A helical minibinder against a CBO0543 family protein

The binder covers a largely hydrophobic, helical surface of a CBO0543 family protein from Bacillaceae, with lysines along its edge. The target sequence may represent a single domain. All structures here are predicted, and every binding outcome is a computed assessment of their interfaces, not a measurement.

Target: MPKRISWIEMYTTSLFVMFLGSVADIYLDVKYDLYGFFTKGVDFEYLLIFIYPATNSVFLNFYPQSKSLAKKALYITVWVILTTLFEYISAQTEVFYYNEWKILYSFFCYPFLYIAMVLNLKMIHRLQIIDKQK

Starting binder: PSEEDKAFIAALRAMVEFLKKKHKKSEEKGEPDDAIAIALAIVLNLLAVALILAIDDDDDDDDVEELKEALEEALDLWYDVAQSFYRNYYNN

Predicted complex (target, then binder):
């Protein structure tokens, strides 16, 4: 896979995604019981440690930072659709279940999560530039 | 470029108008159409993402205003579509 972001960018953004995923899961799963996993300990840790960083790395590595608004919006929307489809499939496999949560809620949440990932990368870039100028 | 972005925004506005027309026909038949709701959800996602990115990138004020207008129109349509599904469920 061609690598377009630095190792430190990949590391820092992966930690950000792990943090957001953990906070979201604590509130939506544990506190409000809107969804859950049948084998919470094992499935949750694999999701957090492997899936979130891998998804973050692929998404940000190919994000078209230098392209038009149209290309950026389309890229994010395609990832939102793919992520929603992955969630739908997961819900069919008895690994993951909904209580009162609906897949439509996820569809409208995902664009904001991906935008947060993009904005965090842009902030890291800005910080690197500032440090270089000192 | 600016030309690509203006064409993108125009296409989204045209899609909102197309879905509005399709929704009007669906209401005349009294049959809510899932395809309209799905397509409109995708258009809403594109408009919301594009608006946030345009504001963040400090893009052309005209593009930002046009995206706001398109998003408002799409949200108004979403409300109408949702009401149509609610009426059909409640009456059936």
């Amino acid at each position: 896979m061609p690598k377009r972001i630095s190792w430190i960018e990949m590391y820092t953004t992966s930690l950000f995604v792990m943090f957001l995923g953990s906070v979201a899961d604590i509130y939506l799963d544990v506190k409000y019981d809107l969804y859950g996993f049948f084998t919470k300990g094992v499935d949750f840790e694999y999701l957090l440690i492997f899936i979130y960083p891998a998804t973050n790395s692929v998404f940000l590595n190919f994000y078209p930072q230098s392209k038009s608004l149209a290309k950026k919006a389309l890229y994010i929307t395609v990832w939102v659709i793919l992520t929603t489809l992955f969630e739908y499939i997961s819900a069919q496999t008895e690994v993951f279940y909904y209580n009162e949560w609906k897949i439509l809620y996820s569809f409208f949440c995902y664009p904001f999560l991906y935008i947060a990932m993009v904005l965090n990368l842009k902030m890291i870039h800005r910080l690197q530039i500032i440090d270089k100028q000192k | 470029p600016s030309e690509e972005d203006k064409a993108f925004i125009a296409a989204l506005r045209a899609m909102v108008e197309f879905l509005k027309k399709k929704h009007k026909k669906s209401e005349e038949k009294g049959e809510p159409d899932d395809a309209i709701a799905i397509a409109l959800a995708i258009v809403l996602n594109l408009l919301a993402v594009a608006l946030i990115l345009a504001i963040d990138d400090d893009d052309d004020d005209d593009d930002v205003e046009e995206l706001k207008e398109a998003l408002e129109e799409a949200l108004d349509l979403w409300y109408d579509v949702a009401q149509s599904f609610y009426r059909n469920y409640y009456n059936n």

The binder has three helices, the second supplying most of the interface. Each trial mutates the parent sequence, meaning the best binder so far, and is compared with it.

Trial 1. The mutation p.Asp63Ile replaces a helix 3 aspartate that has no steady target contact. It is predicted to strengthen binding and is carried forward. The isoleucine grazes target Leu69, and removing a charge near that leucine may help, although so light a contact is only a partial explanation.

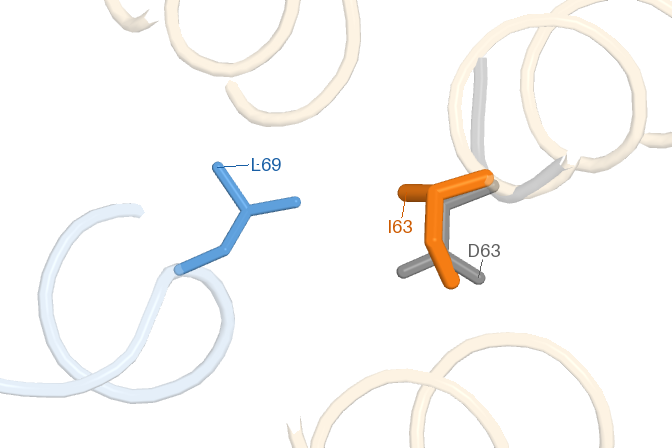
The p.Asp63Ile site near target Leu69, with the old side chain gray, the new one orange and target residues blue. In every panel, a dashed line is a polar contact in that particular model; the text follows the consensus of the predictions, so the two can differ.

Trial 2. This trial combines p.Phe8Gln, p.Ile42Gln and p.Leu46Phe. Phe8 in helix 1 lies against target Ala70, Ala73 and Leu74; in helix 2, Ile42 meets target Ile81, and Leu46 meets target Ala73, Leu74 and Thr77. Binding is predicted to weaken sharply, and no reliable pose emerges. The glutamines may suit this nonpolar patch poorly, or the phenylalanine may crowd it.

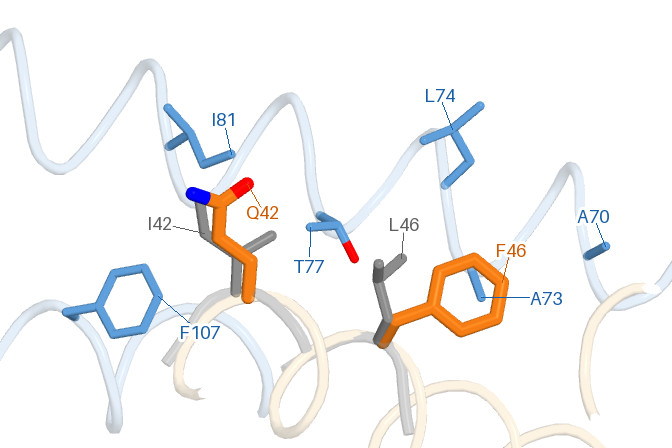
Mutations p.Leu46Phe and p.Ile42Gln beside target Ala73, Leu74, Thr77 and Ile81.

Trial 3. Of the residues changed by p.Met15Ala, p.Asp57Glu and p.Tyr90Lys, only Asp57 in helix 2 engages the target, forming salt bridges with its Lys72 and Lys122. The set is predicted to boost binding and joins the parent sequence. Glu57 retains the Lys72 bridge, while Ala15 and Lys90 make no lasting contact. The contacts do not explain the gain.

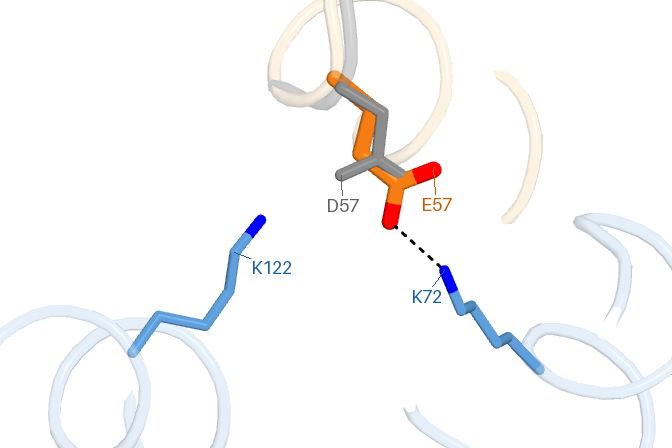
Mutation p.Asp57Glu with target Lys72 and Lys122.

Trial 4. Here p.Asp59Glu alters a loop residue that brushes target Leu69, and p.Ala82Gln a helix 3 residue with no steady contact. The pair is predicted to stabilize the complex and is kept. Neither new residue consistently touches the target, so any benefit is presumably indirect.

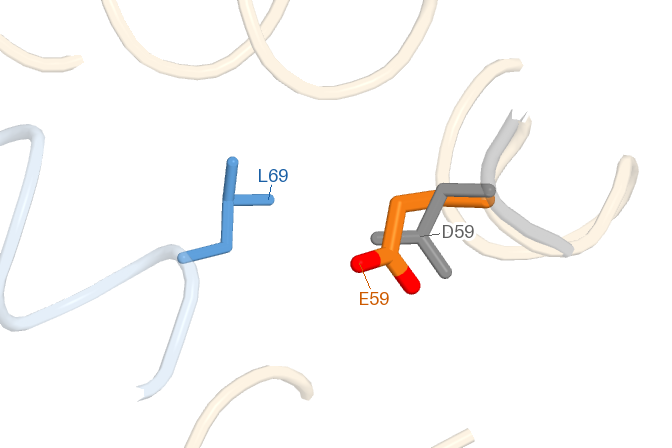
Mutation p.Asp59Glu near target Leu69.

Trial 5. Mutations p.Asn45Pro and p.Leu46Val fall midway along helix 2. Asn45 hydrogen-bonds to target Thr77 and rests against target Phe107 and Pro111, while Leu46 covers target Ala73, Leu74 and Thr77. The pair is predicted to destabilize the complex severely, and the binder cannot be placed with confidence. Proline probably disrupts the helix, and valine may leave a gap.

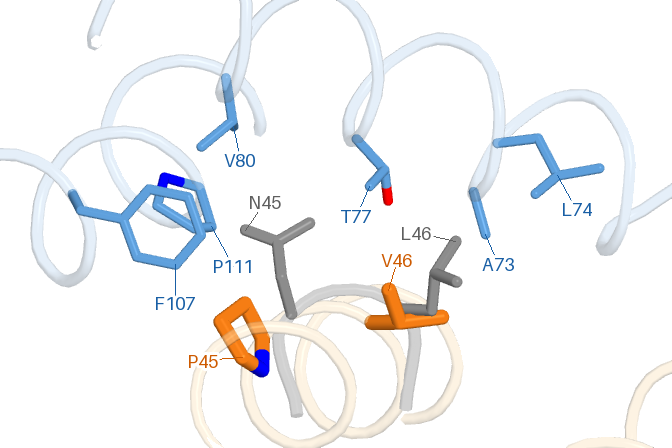
Mutations p.Asn45Pro and p.Leu46Val with target Ala73, Leu74, Thr77, Phe107 and Pro111.

Trial 6. The mutations are p.Asp5Val, p.Ile42Leu and p.Ala50Glu. Asp5 in helix 1 hydrogen-bonds to the backbone of target Leu69 and Ala70, Ile42 contacts target Ile81, and Ala50 sits against target Leu69. Together they are predicted to diminish binding greatly, leaving the pose uncertain. Valine's side chain cannot form those hydrogen bonds, and glutamate would press a charge against leucine; either could be responsible.

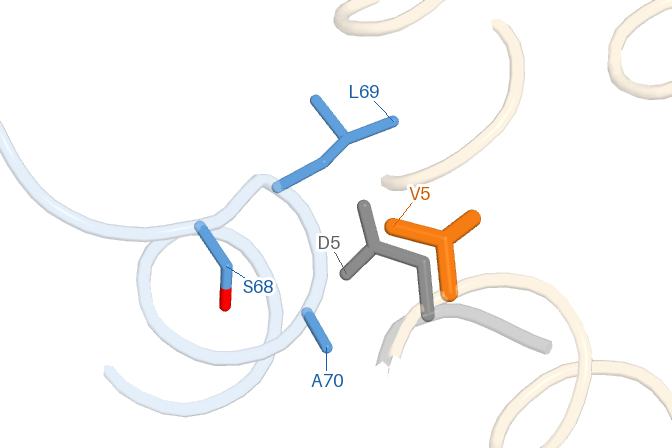
Mutation p.Asp5Val with target Ser68, Leu69 and Ala70.

Trial 7. Three helix 2 residues change through p.Ala41Lys, p.Asn45Gln and p.Glu57Trp. Ala41 faces target Phe107, and Asn45 contacts target Thr77, Phe107 and Pro111. In this parent, Glu57 pairs with both Lys72 and Lys122 of the target. Binding is predicted to weaken markedly, with no dependable pose. Likely causes include crowding by the longer side chains and loss of the acidic charge.

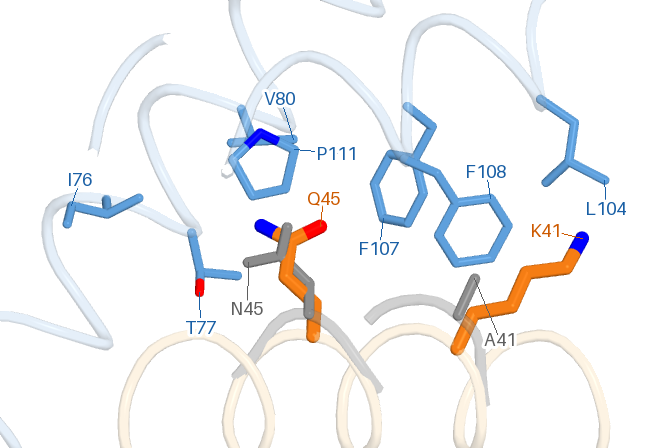
Mutations p.Asn45Gln and p.Ala41Lys with target Thr77, Phe107, Phe108 and Pro111.

Trial 8. This variant carries p.Ala54Val, p.Glu57Ile and p.Leu67Asn. Ala54 in helix 2 abuts target Leu69, Leu67 in helix 3 just reaches it, and Glu57 bridges target Lys72 and Lys122. The combination is predicted to destabilize the complex greatly, and its geometry is unresolved. Isoleucine cannot form salt bridges, and valine may fit poorly against the target leucine.

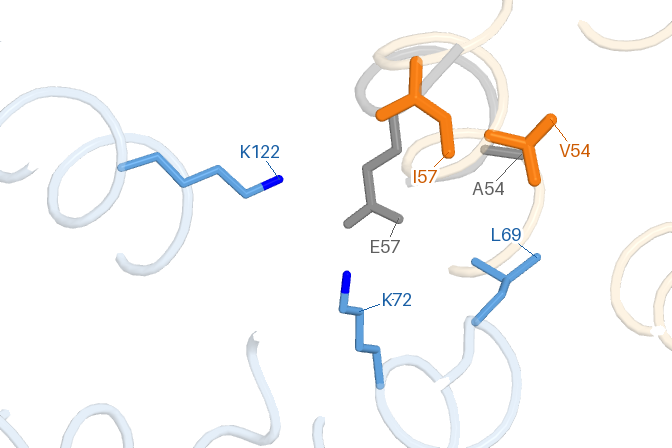
Mutations p.Glu57Ile and p.Ala54Val with target Leu69, Lys72 and Lys122.

Trial 9. The single mutation p.Val49Thr alters a helix 2 residue nestled among target Ala73, Ile76 and Ile115. Predicted binding is essentially unchanged, and the parent sequence stands. Threonine keeps the same neighbors, probably because its branched shape closely resembles that of valine.

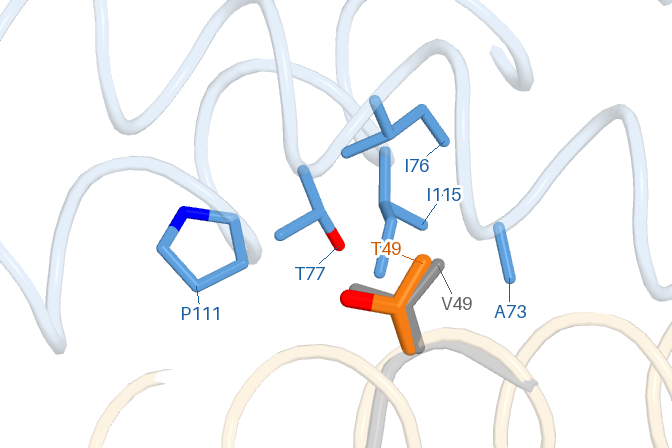
Mutation p.Val49Thr among target Ala73, Ile76 and Ile115.

Trial 10. With p.Leu44Ala, a helix 2 side chain resting on target Phe108 is shortened. This is predicted to diminish binding. Alanine no longer makes steady contact, suggesting that leucine's hydrophobic reach to the aromatic ring is useful.

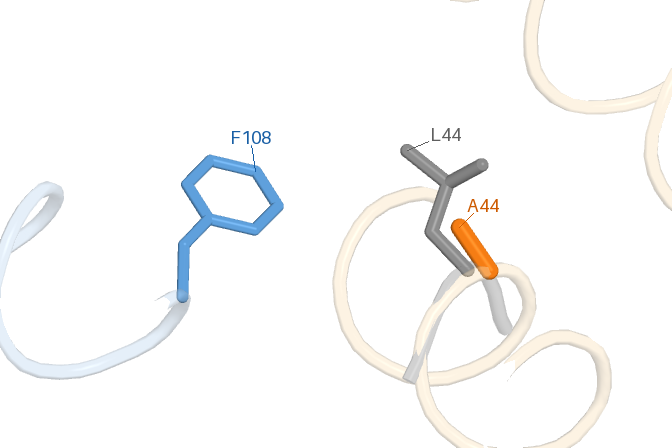
Mutation p.Leu44Ala beside target Phe108.

Trial 11. Mutations p.Phe8Tyr, p.Val49Ile and p.Leu53Val are tested together. Phe8 covers target Ala70, Ala73 and Leu74; Val49 meets target Ala73, Ile76 and Ile115; and Leu53 in helix 2 spans target Leu69 and Lys72. The set is predicted to weaken binding substantially. Tyr8 keeps its partners and Ile49 adds target Pro111, but Val53 loses target Lys72, and binder Leu46 loses target Ala73. Modest changes in size may together spoil a close fit.

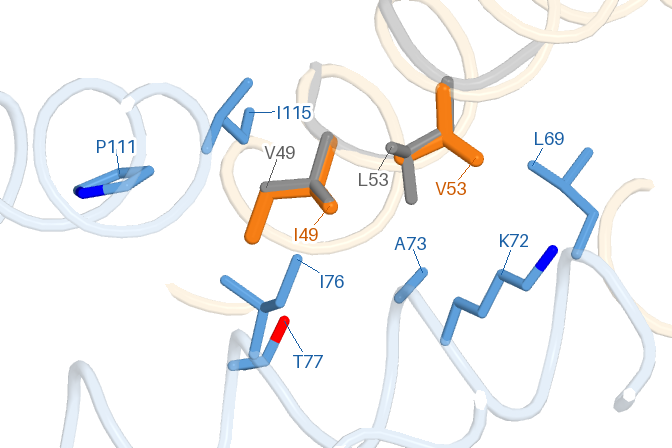
Mutations p.Val49Ile and p.Leu53Val with target Leu69, Lys72, Ala73, Ile76, Pro111 and Ile115.

Trial 12. In p.Phe8Leu and p.Leu67Lys, the original residues respectively cover target Ala70, Ala73 and Leu74 and skim target Leu69. A large drop in binding is predicted, without a trustworthy pose. Leucine may cover less than the ring does, or lysine may disturb the nonpolar surroundings of target Leu69.

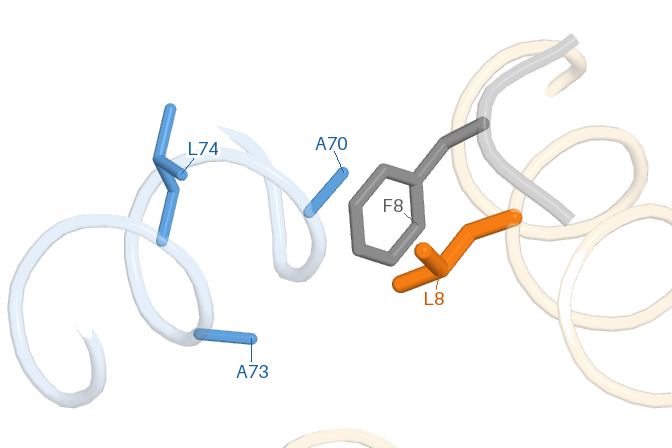
Mutation p.Phe8Leu with target Ala70, Ala73 and Leu74.

Trial 13. The mutation p.Asp5Glu lengthens the acid that hydrogen-bonds to the backbone of target Leu69 and Ala70. It is predicted to destabilize the complex. Glu5 still touches target Leu69, but the hydrogen bonds disappear, as does the contact between binder Phe8 and target Leu74. Since the charge is preserved, aspartate's shorter reach appears to matter.

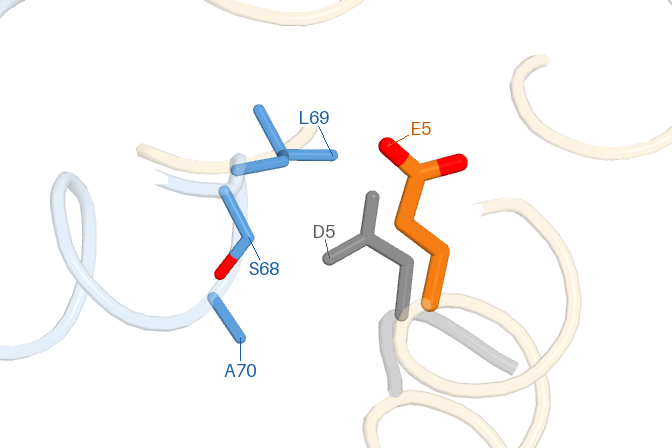
Mutation p.Asp5Glu with target Ser68, Leu69 and Ala70.

Trial 14. A charge in helix 1 is reversed by p.Glu17Lys, at a site without steady target contact. Binding is predicted to stay about the same, and the mutation is not retained. Lysine also remains clear of the target, which probably explains the tolerance.

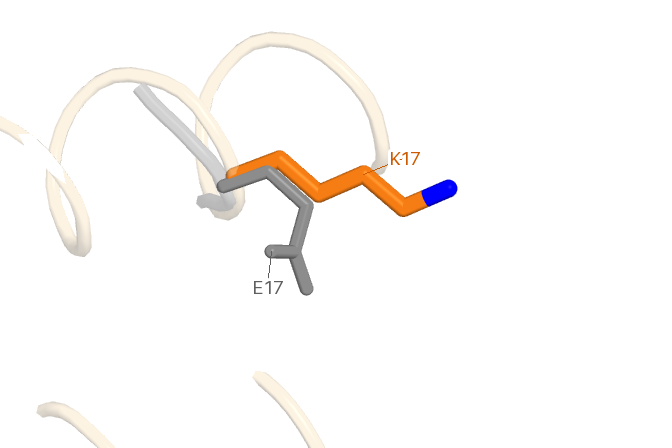
Mutation p.Glu17Lys, with no target residue close enough to draw.

Trial 15. The mutations are p.Asp5Tyr, p.Leu46Thr and p.Val49Glu. Asp5 bonds to the target backbone at Leu69 and Ala70, while Leu46 and Val49 surround target Ala73. They are predicted to diminish binding severely. The binder adopts a different pose: Tyr5 grazes target Leu119, Thr46 hydrogen-bonds to the backbone of target Phe112 and touches target Ile115 and Ala116, and Glu49 meets target Leu119 and Met123. Lost hydrogen bonds and a charge on the hydrophobic face plausibly disfavor the original placement.

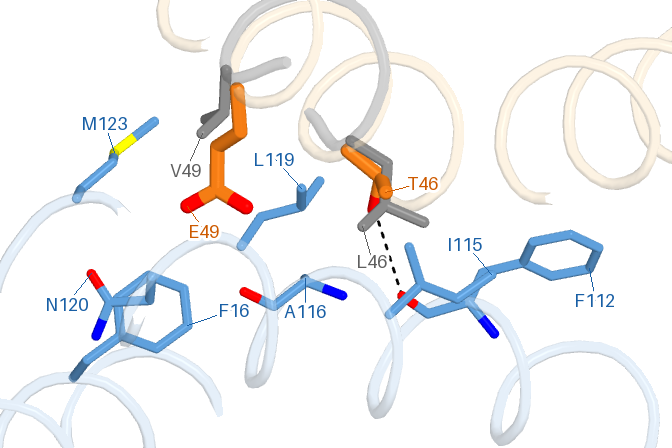
Mutations p.Val49Glu and p.Leu46Thr near target Phe112, Ile115, Ala116, Leu119 and Met123, with the parent superimposed on the variant's pose.

Trial 16. The mutation p.Ile36Val trims a helix 2 residue with no consistent target partner. The predicted effect is negligible, and the parent sequence stays as it is. Valine likewise lies outside the interface.

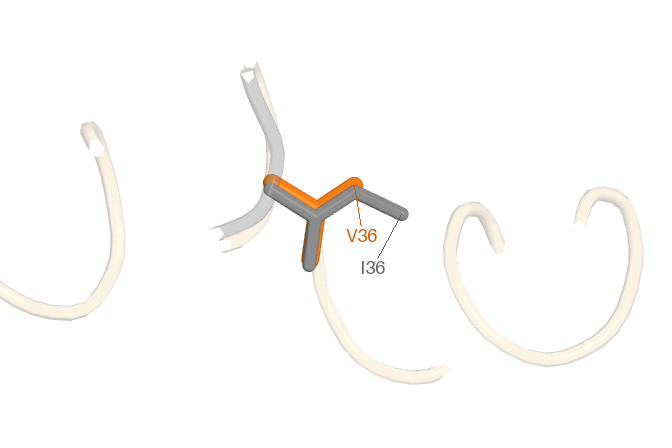
Mutation p.Ile36Val, with no target residue within drawing range.

Trial 17. This trial joins p.Glu4Lys, p.Ala50Glu and p.Ala54Leu. Glu4 in helix 1 hydrogen-bonds to target Ser68 and forms a salt bridge with target Lys71, while both alanines flank target Leu69. The variant is predicted to weaken binding drastically, and no convincing pose is found. Lys4 could repel target Lys71, and the larger residues could crowd target Leu69.

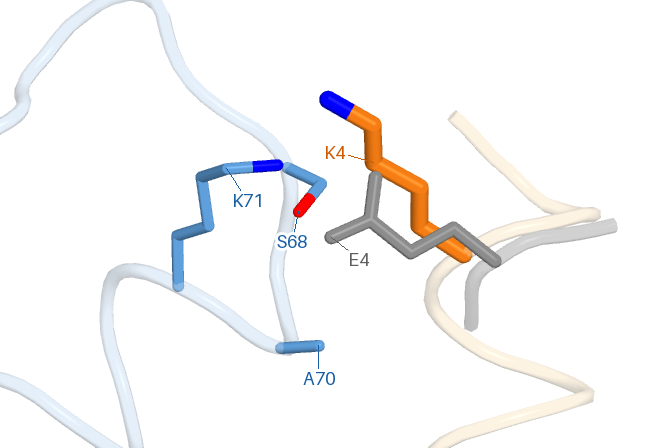
Mutation p.Glu4Lys near target Ser68, Ala70 and Lys71, with the variant superimposed on the parent's pose.

Trial 18. Among p.Phe18Lys, p.Val49Thr and p.Ser84Asn, only the valine starts with steady contacts, to target Ala73, Ile76 and Ile115. The set is predicted to strengthen binding and is adopted. Thr49 preserves those contacts, and Lys18 and Asn84 add none. Because p.Val49Thr alone is neutral in trial 9, the gain probably involves one or both of the other mutations, in a way the contacts do not reveal.

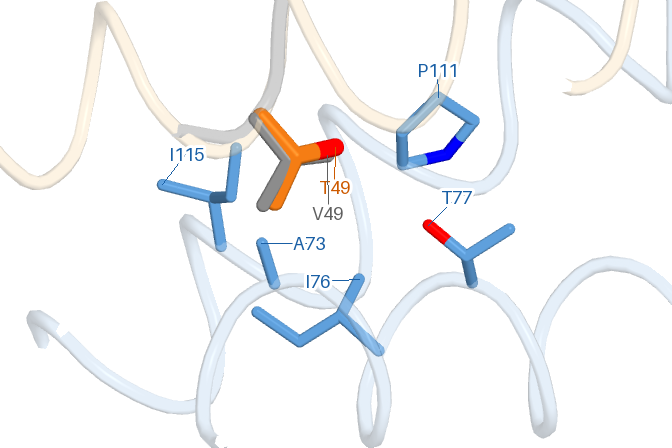
Mutation p.Val49Thr with target Ala73, Ile76, Pro111 and Ile115.

Trial 19. Mutations p.Ala41Val, p.Thr49Met and p.Glu57Tyr all lie in helix 2. Ala41 meets target Phe107 and Phe108, Thr49 sits among target Ala73, Ile76 and Ile115, and Glu57 pairs with target Lys72. The changes are predicted to destabilize the complex profoundly, leaving the binder's position in doubt. Added bulk at two compact sites and a lost salt bridge may all contribute.

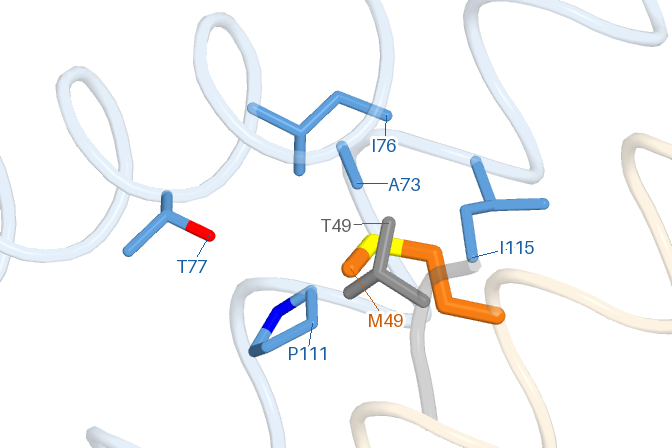
Mutation p.Thr49Met with target Ala73, Ile76, Pro111 and Ile115.

The best design comes from trial 18 and accumulates the mutations of trials 1, 3, 4 and 18. It is predicted to bind far more strongly than the starting binder, with a confidently modelled interface.

Final binder: PSEEDKAFIAALRAAVEKLKKKHKKSEEKGEPDDAIAIALAIVLNLLATALILAIDEDEDDDIVEELKEALEEALDLWYDVQQNFYRNYKNN

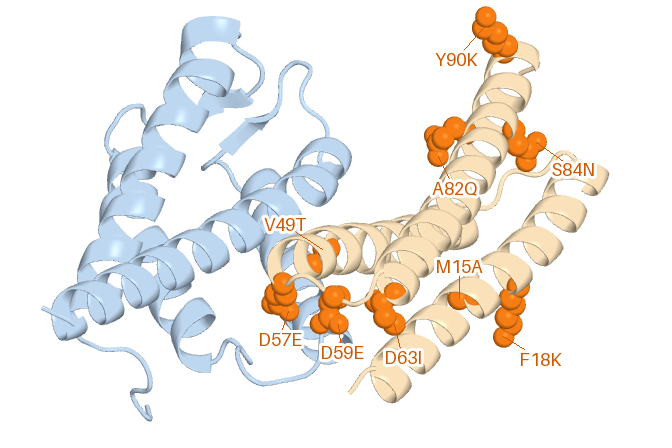
The final complex, with the target pale blue, the binder pale orange and side chains that differ from the start shown as orange spheres.

The predictions favor a binder whose second helix fits the target's hydrophobic surface closely. The clearest preferences, from single mutations, are binder Asp5 for hydrogen bonding to the target backbone, Leu44 for reaching target Phe108, and a small branched residue, valine or threonine, at position 49. Combined mutations less directly support keeping Phe8, Ile42, Leu46 and Leu53 for packing, compact Asn45, and alanines at 41, 50 and 54. They also support acids at binder positions 4 and 57, facing target Lys71 and Lys72. Binder Ile52, Asp56 and Trp78 complete the interface but are untested.

The predictions argue against proline within helix 2, charge or extra bulk at its tightly packed sites, and removal of the acids that meet target lysines. The predicted gains come with changes at the rim or away from the interface that leave the central packing largely intact.